# Reading the interface between a minibinder and a bacterial VOC family protein

The starting design is a 94-residue minibinder with three helices, set against a bacterial protein of the vicinal oxygen chelate (VOC) family. Every structure and binding outcome described here is a computed prediction, not a measurement.

Target sequence: MGAPVVHWEINSNNAERLQEFYAKLFGWNVNSNNPMHYGLVNTGTEKGAQGGIGQNDPNQPAGPPVLFYMEVPDLQETLNKAVSLGGTIVMQPMEIPNMVTFALFRDPDGNTLGIVKSEEPKPAPRKKTRKAAARKTPKKKSAPKKLRGRKR

Starting design: MSEKERKREVLKFVEKYHAIEWKRIAKILEKFPELYKKYEKKAEKLLEDMKTLLELIPVSMLNHFLMYTSITLTELKKSAREDVEEAEAEEAEQ

This is the structural model for those sequences.
């Protein structure tokens, strides 16, 4: 059982400058036109994870300069296991009905990382089990003819 | 800026961001009408969920809220592309 990295985050005391740095260095598309100046990053590729470049609040203790978030099926279960392995909880899950929430923990070496709750798991990819040459239902043939009906 | 004003500006940003990302998703789906309809409904529901969440969270969590919007729209686009690739593979079979 694995947990994919689905988001990374860089936090800065001067996020605007850092957002510009990475836009120039990697050609990242950074969208920061919001009141928090949080830069949503599109890396220009679907390989890997997208991320954010955020502005530290000068009125709060500085957060971790770099962190990333893993997607897990159960936030509290994961936090409980992290504690049993020598970690600590930094932020408990915020449970909002029907919404994905997140939590923060610290590993045994003091690094702060995040977890996000996945939505209902997708069924396992059927391609890995299709080597049995199972005939699909008759509807799998010629179905794409409808794609021309969507022109607008 | 007050907390109410900050949330209002975040909402404007999210609606624009969602619209931009939906156009990209819709482009992926343009040749597959049933998938287009499926994902249009998913995208609409996702925006509703984002609006609901924004009303409920404290302003200290607005960056995490933007993270949520990025993660969920990225996942939606990835799912749309995977469904298109599967549908294209089925089309190529005899």
């Amino acid at each position: 059982m694995g947990a994919p990295v689905v988001h990374w985050e860089i936090n800065s005391n001067n996020a605007e400058r850092l957002q510009e740095f990475y836009a120039k260095l990697f050609g990242w598309n950074v969208n920061s036109n919001n009141p928090m100046h949080y830069g949503l990053v599109n890396t220009g590729t679907e390989k890997g994870a997208q991320g954010g470049i955020g502005q530290n609040d000068p009125n709060q203790p500085a957060g971790p300069p770099v962190l990333f978030y893993m997607e897990v099926p159960d936030l509290q279960e994961t936090l409980n296991k992290a504690v049993s392995l020598g970690g600590t909880i930094v932020m408990q899950p915020m449970e909002i009905p029907n919404m994905v929430t997140f939590a923060l923990f610290r590993d045994p070496d003091g690094n702060t990382l995040g977890i996000v709750k996945s939505e209902e798991p997708k069924p396992a990819p059927r391609k890995k089990t299709r080597k049995a040459a199972a005939r699909k239902t008759p509807k799998k043939k010629s179905a794409p003819k409808k794609l021309r009906g969507r022109k607008r | 800026m007050s907390e109410k004003e900050r949330k209002r500006e975040v909402l404007k940003f999210v609606e624009k961001y969602h619209a931009i990302e939906w156009k990209r998703i819709a482009k992926i789906l343009e040749k597959f009408p049933e998938l287009y309809k499926k994902y249009e409904k998913k995208a609409e529901k996702l925006l509703e969920d984002m609006k609901t969440l924004l009303e409920l969270i404290p302003v200290s969590m607005l960056n995490h809220f933007l993270m949520y919007t990025s993660i969920t729209l990225t996942e939606l686009k990835k799912s749309a592309r995977e469904d298109v690739e599967e549908a294209e593979a089925e089309e190529a079979e005899q």

The binder's helix 3 lies across the target's strands, touching H7, L40, Y69 and F102 there. Helix 1 follows the target's stretch from N31 to M36, while helix 2 meets target I96 and M99. Each variant below mutates the incumbent, meaning the best binder design so far, and its mutations carry forward only if it comes out ahead.

## Helix 3 against the target's strands

Binder M67 rests against target H7, Y69 and F102. What does M67F do?

It comes out behind in the prediction. The variant cannot be placed on the target with confidence, so there are no new contacts to interpret. Possibly a flexible methionine fits among these rings more easily than a rigid phenylalanine.

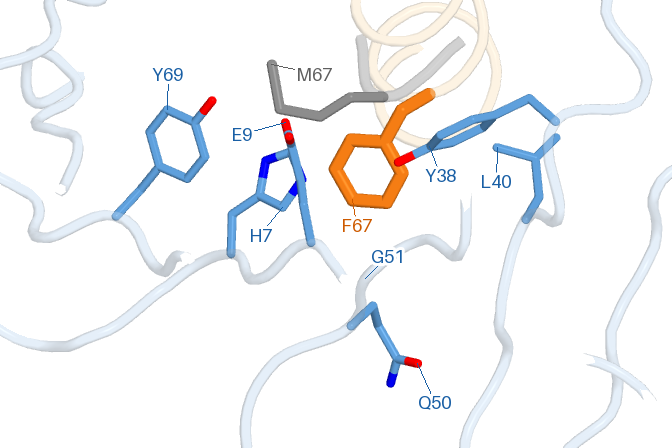
M67F, with the old side chain in gray, the new one in orange, and target residues including H7, Y38 and Y69 in blue. The close-ups each come from a single predicted structure, whose polar contacts are dashed; a bond that most other predictions lack is treated as absent in the text.

Binder E75 sits close to another negative charge, target E71. How does E75R fare?

It is far superior by the score and becomes the incumbent. The binder shifts, and R75 forms a salt bridge with target E71, hydrogen-bonds to the backbone of target K117 and lies against target E119. Replacing repulsion with attraction probably explains much of the gain.

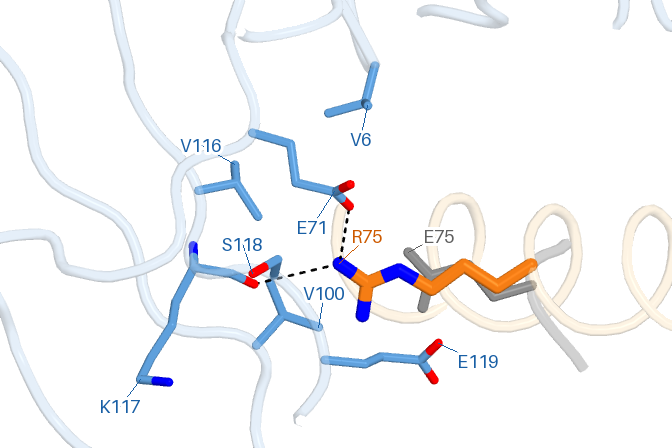
E75R beside target E71, K117 and E119.

## Helix 1 and neighboring contacts

Binder F13, on helix 1, covers target N31, S32, N33, N34 and L40, while K42, on helix 2, is near the like charge of target K122. What follows from F13L with K42I?

The pair is expected to hurt greatly, and no reliable placement emerges. Losing the broad aromatic ring may outweigh any relief of charge repulsion, although this variant cannot separate the two mutations.

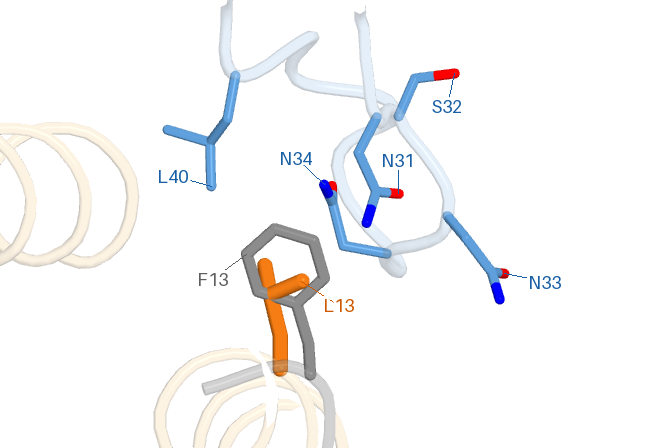
F13L beside target N31 to N34 and L40.

Binder E21, on helix 1, only grazes target N42, and L53, on helix 2, touches target M99. What happens with E21Y and L53I?

The variant is about level with the incumbent and is not kept. Y21 hydrogen-bonds to target N42, and I53 meets target N98 and M99. New contacts do not necessarily improve predicted binding.

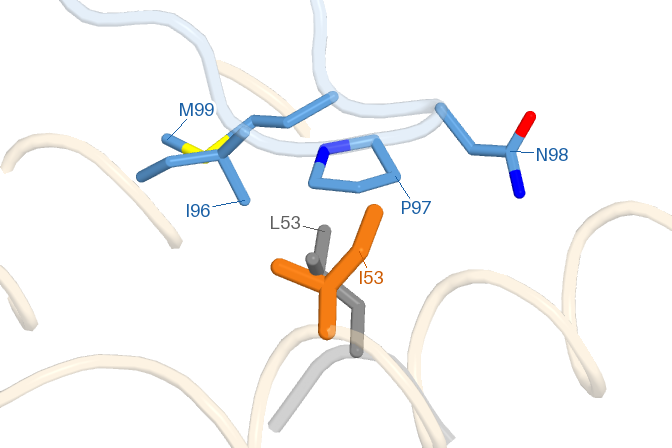
L53I near target I96, P97, N98 and M99.

How does F13N alone fare, replacing the binder ring that covers target N31 to N34 and L40?

It falls far behind in the prediction. Asparagine hydrogen-bonds to target N31 and the backbone of target N33, but the ring's broad packing is gone. Polar groups can already bond with water, so these new bonds probably repay little of that loss.

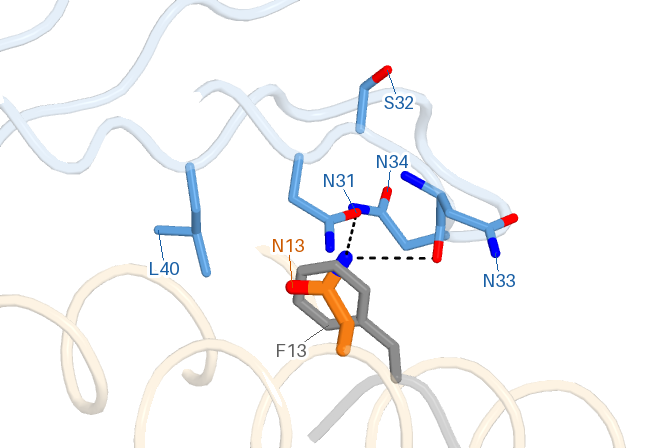
F13N with target N31, N33 and L40 nearby.

Binder S70 is a small residue on helix 3 that touches target L40. What is the effect of S70Y?

The variant is far inferior by the score. Tyrosine reaches target H7, L40, V41 and Q50 and hydrogen-bonds to the V41 backbone. However, the binder moves, and contacts with target N31, S32 and P35 are lost. The ring probably needs more room than the site offers, disturbing helix 1.

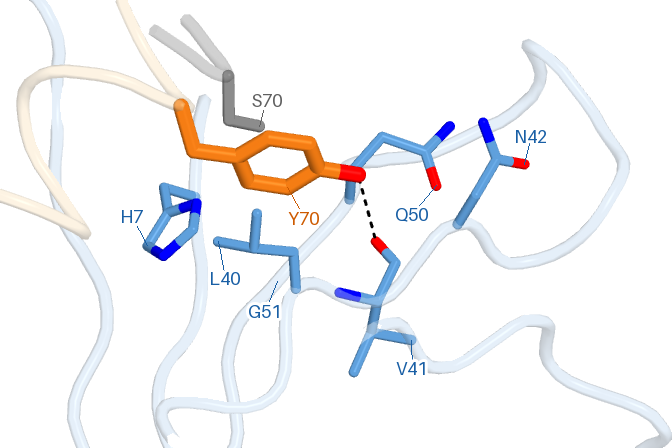
S70Y among target H7, L40, V41 and Q50.

Binder V10, on helix 1, touches target P35 and M36, and N63, on helix 3, touches target M36 and Y38. Where do V10R and N63Q leave the design?

They leave it far behind in the prediction. Q63 hydrogen-bonds to target E9 and N11, but neither new residue holds target M36. In the shifted complex, binder M1, R6 and E9 also leave target P35. Disrupted nonpolar packing around this loop is a plausible cause, though neither mutation can be blamed alone.

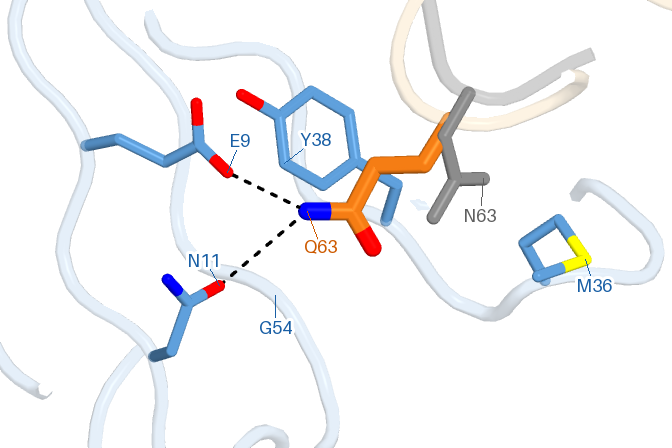
N63Q near target E9, N11, M36 and Y38.

Binder F13 spans target N31 to N34 and L40, whereas E90, near the end of helix 3, has no lasting target contact. What comes of F13T with E90R?

This combination is expected to hurt badly. T13 makes a hydrogen bond to the backbone of target N33 in place of the ring's packing, R90 finds no partner, and the binder shifts. Given the other variants at position 13, losing phenylalanine is the likelier cause.

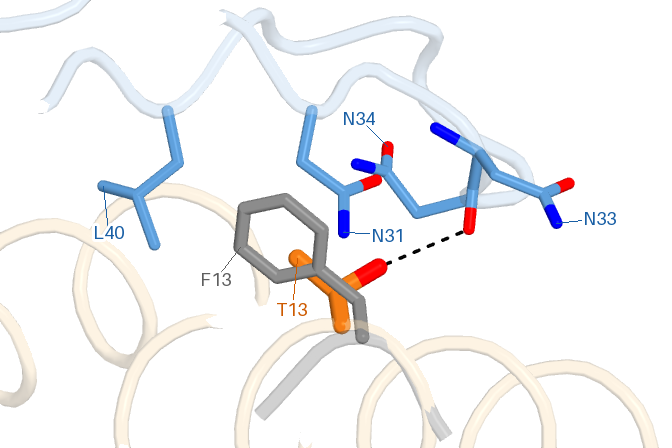
F13T near target N31, N33, N34 and L40, with the old binder laid onto the new pose.

## The periphery and the start of helix 3

Binder E34, on helix 2, makes no consistent contact with the target. How does E34Y compare with the incumbent?

The prediction is essentially unchanged, and E34 stays. Tyrosine also fails to engage the target, which probably explains why such a large chemical change matters so little.

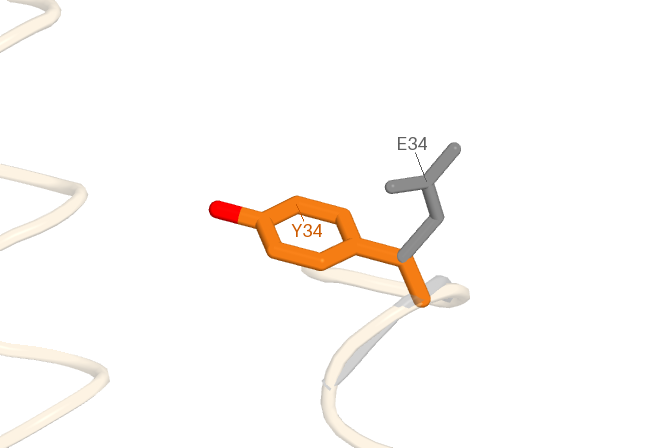
E34Y, with the old binder laid onto the new pose and no target residue close enough to draw.

On helix 3, binder F65 has no steady target partner and E86 just brushes target P125. What do F65I and E86V do together?

They come out behind in the prediction. I65 still has no partner, while V86 touches target R126. The binder shifts, gaining contacts with target M91, M94 and M99 but losing some with target N31, S32 and P35. Both new residues are beta-branched and tend to suit helices poorly, which may contribute, but their separate effects are unknown.

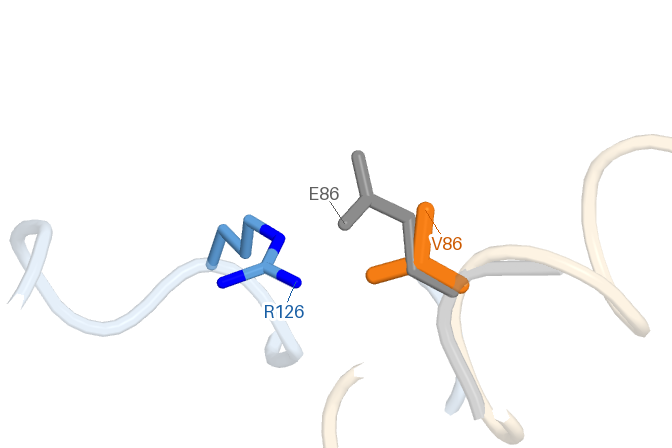
E86V beside target R126, with the old binder laid onto the new pose.

Binder L62 begins helix 3 and leans on target M36. What happens with L62E?

The score shows no real change, so leucine stays. Although the binder shifts, glutamate still touches target M36, perhaps using its carbon stem while its charge faces water.

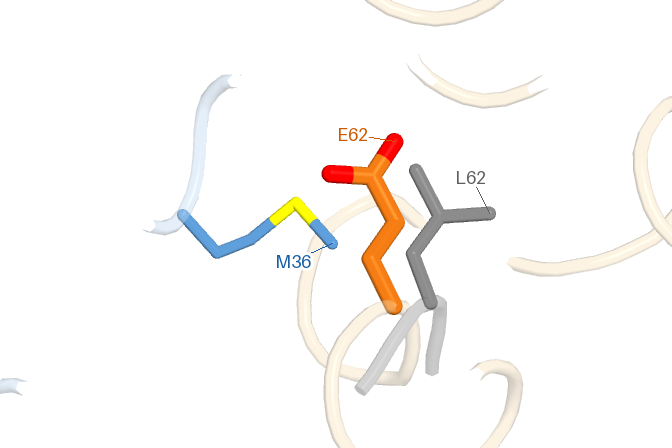
L62E next to target M36.

With binder L62 on target M36 and binder E86 at the edge of target P125, what is the result of L62F and E86I?

The variant roughly ties with the incumbent in the prediction and is set aside. F62 keeps the contact with target M36, and I86 meets target R130. That arginine lies in a highly charged, probably mobile tail, where a contact may be worth little.

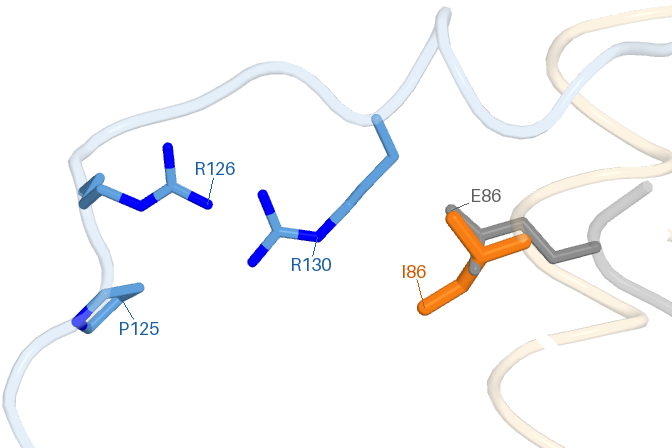
E86I near target P125, R126 and R130.

How does L62Y alone fare at the same binder position beside target M36?

It too is level by the score and is not carried forward. Tyrosine touches target M36, and binder H64 picks up target M91. Position 62 seems exposed enough for quite different side chains to serve equally well.

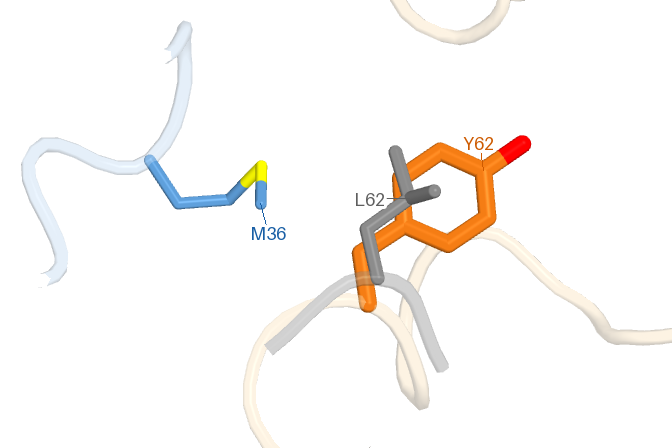
L62Y next to target M36.

## Around target M99 and along helix 3

Binder M61, in the loop before helix 3, touches target M94 and F102, while Y68, within that helix, lies on target M99 and V100. What do M61I and Y68A bring?

The pair is expected to help, and this variant becomes the incumbent. I61 keeps target M94, and A68 meets target I96, M99 and V100 as the binder resettles. Elsewhere, binder D49 reaches target N98 and binder E34 forms a salt bridge with target K131. Alanine may let helix 3 sit closer to this nonpolar patch, but the gain cannot be assigned to either mutation alone.

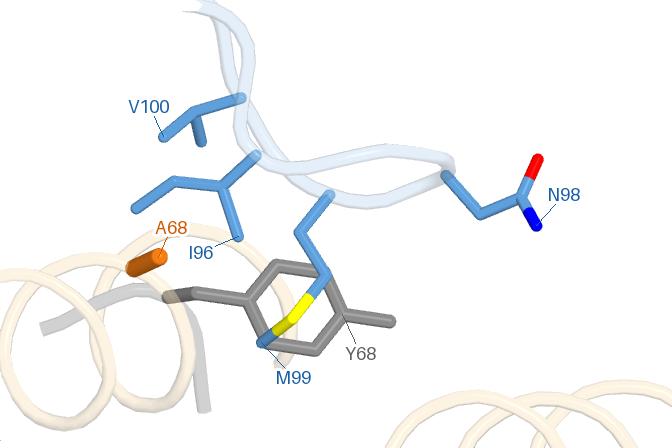
Y68A facing target I96, N98, M99 and V100.

In this incumbent, binder L53 on helix 2 touches target I96 and P97. What does L53A do?

It comes out ahead in the prediction and is carried forward. A53 sits against target P97 and M99, binder L56 reaches target P97, and binder H64 hydrogen-bonds to target Y69. Less bulk probably lets the target's loop nestle against helix 2. That fits the earlier tie involving isoleucine, which is as large as leucine.

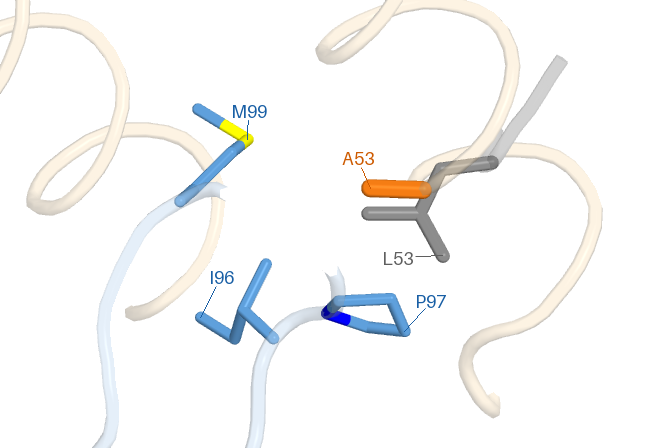
L53A beside target I96, P97 and M99.

Binder A68 lies against target I96, M99 and V100. How does A68W fare?

It is far inferior by the score. Tryptophan contacts target Y69, I96, V100, F102 and V116, but the binder moves and helix 1 loses contacts with target N31, S32 and N42. As with S70Y, a large ring appears to gain local packing at the expense of the overall fit.

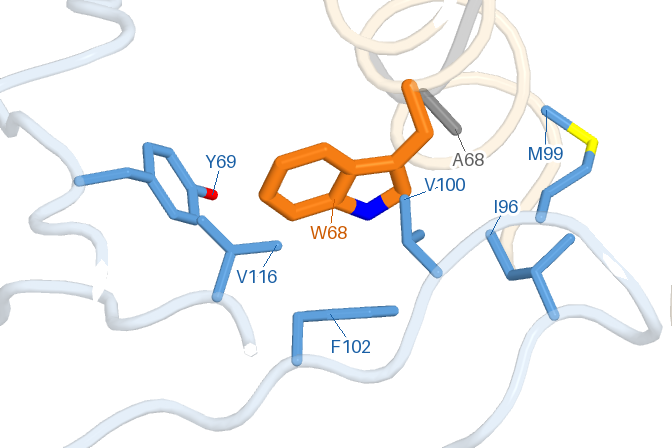
A68W among target Y69, I96, V100, F102 and V116.

What about A68K, at the same binder site facing target I96, M99 and V100?

This mutation is expected to hurt, and alanine stays. Lysine keeps those partners, adds target F102 and hydrogen-bonds to the backbone of target M94 and V100. The binder shifts, however, losing its hydrogen bonds to target N42 and Y69. A long, charged side chain is probably costly in this tight, nonpolar spot.

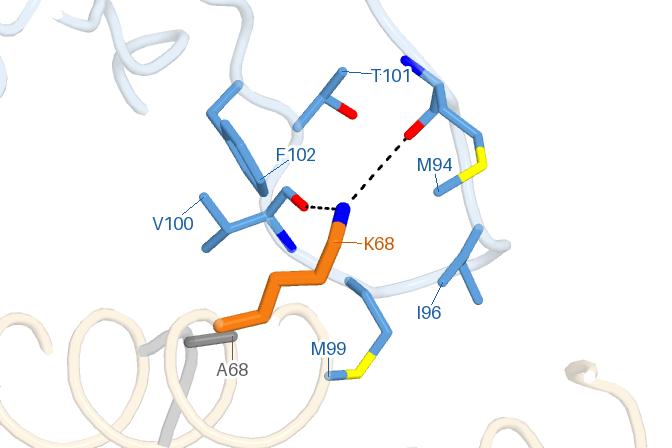
A68K with target M94, I96, M99, V100 and F102.

Binder E90, near the end of helix 3, has no persistent target partner. What is the effect of E90D?

The variant is about even in the prediction, and the incumbent stands. The binder's placement changes, but D90 also makes no steady contact, so shortening this side chain probably matters little to the interface.

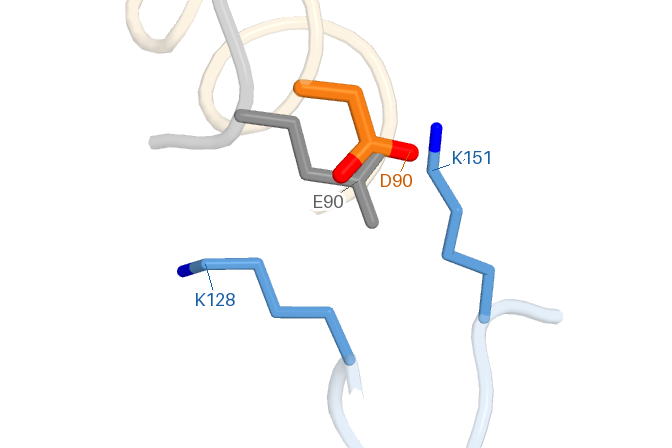
E90D with target K128 and K151.

## The interface as a whole

The best design carries L53A, M61I, Y68A and E75R. It comes out far ahead of the starting design in the prediction, and its interface is modelled with confidence.

Its sequence: MSEKERKREVLKFVEKYHAIEWKRIAKILEKFPELYKKYEKKAEKLLEDMKTALELIPVSILNHFLMATSITLTRLKKSAREDVEEAEAEEAEQ

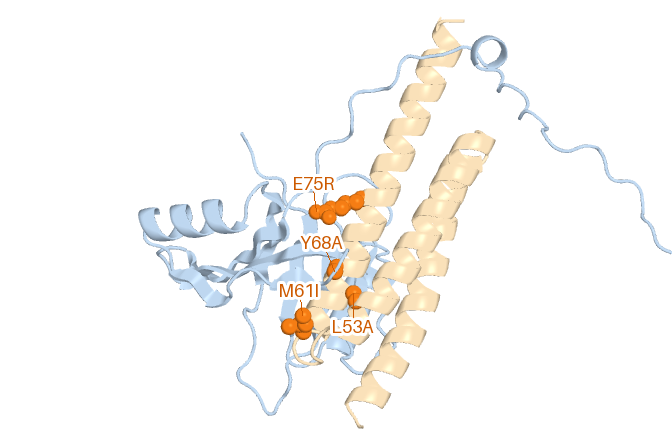
The whole complex, with the target in pale blue, the binder in pale orange, and the side chains changed by L53A, M61I, Y68A and E75R as orange spheres.

The predictions favor a binder that lays helix 3 across the target's strands while keeping helix 1 against target N31 to M36. On helix 1, they favor phenylalanine at position 13, since every variant that replaces it falls far behind. On helix 3, they prefer methionine to phenylalanine at position 67, among target H7, Y69 and F102. They strongly prefer arginine to glutamate at position 75, opposite target E71. Binder V10 and N63 are also worth retaining around target P35, M36 and Y38, although the evidence concerns them as a pair.

Where the surfaces come close, the predictions favor small side chains: alanine at binder positions 53 and 68, facing target I96 to V100, and serine at position 70. Isoleucine at binder position 61 is compatible with this fit, but its own contribution is unknown. Binder position 62 accepts varied chemistry, and positions 34 and 90 appear indifferent to the single mutations tried.

The predictions argue against a negative charge facing target E71, large rings at binder positions 68 and 70, and lysine at 68. They also disfavor the beta-branched pair at 65 and 86. Across these variants, extra local packing or hydrogen bonding does not make up for loosening the hold of helix 1 on the target.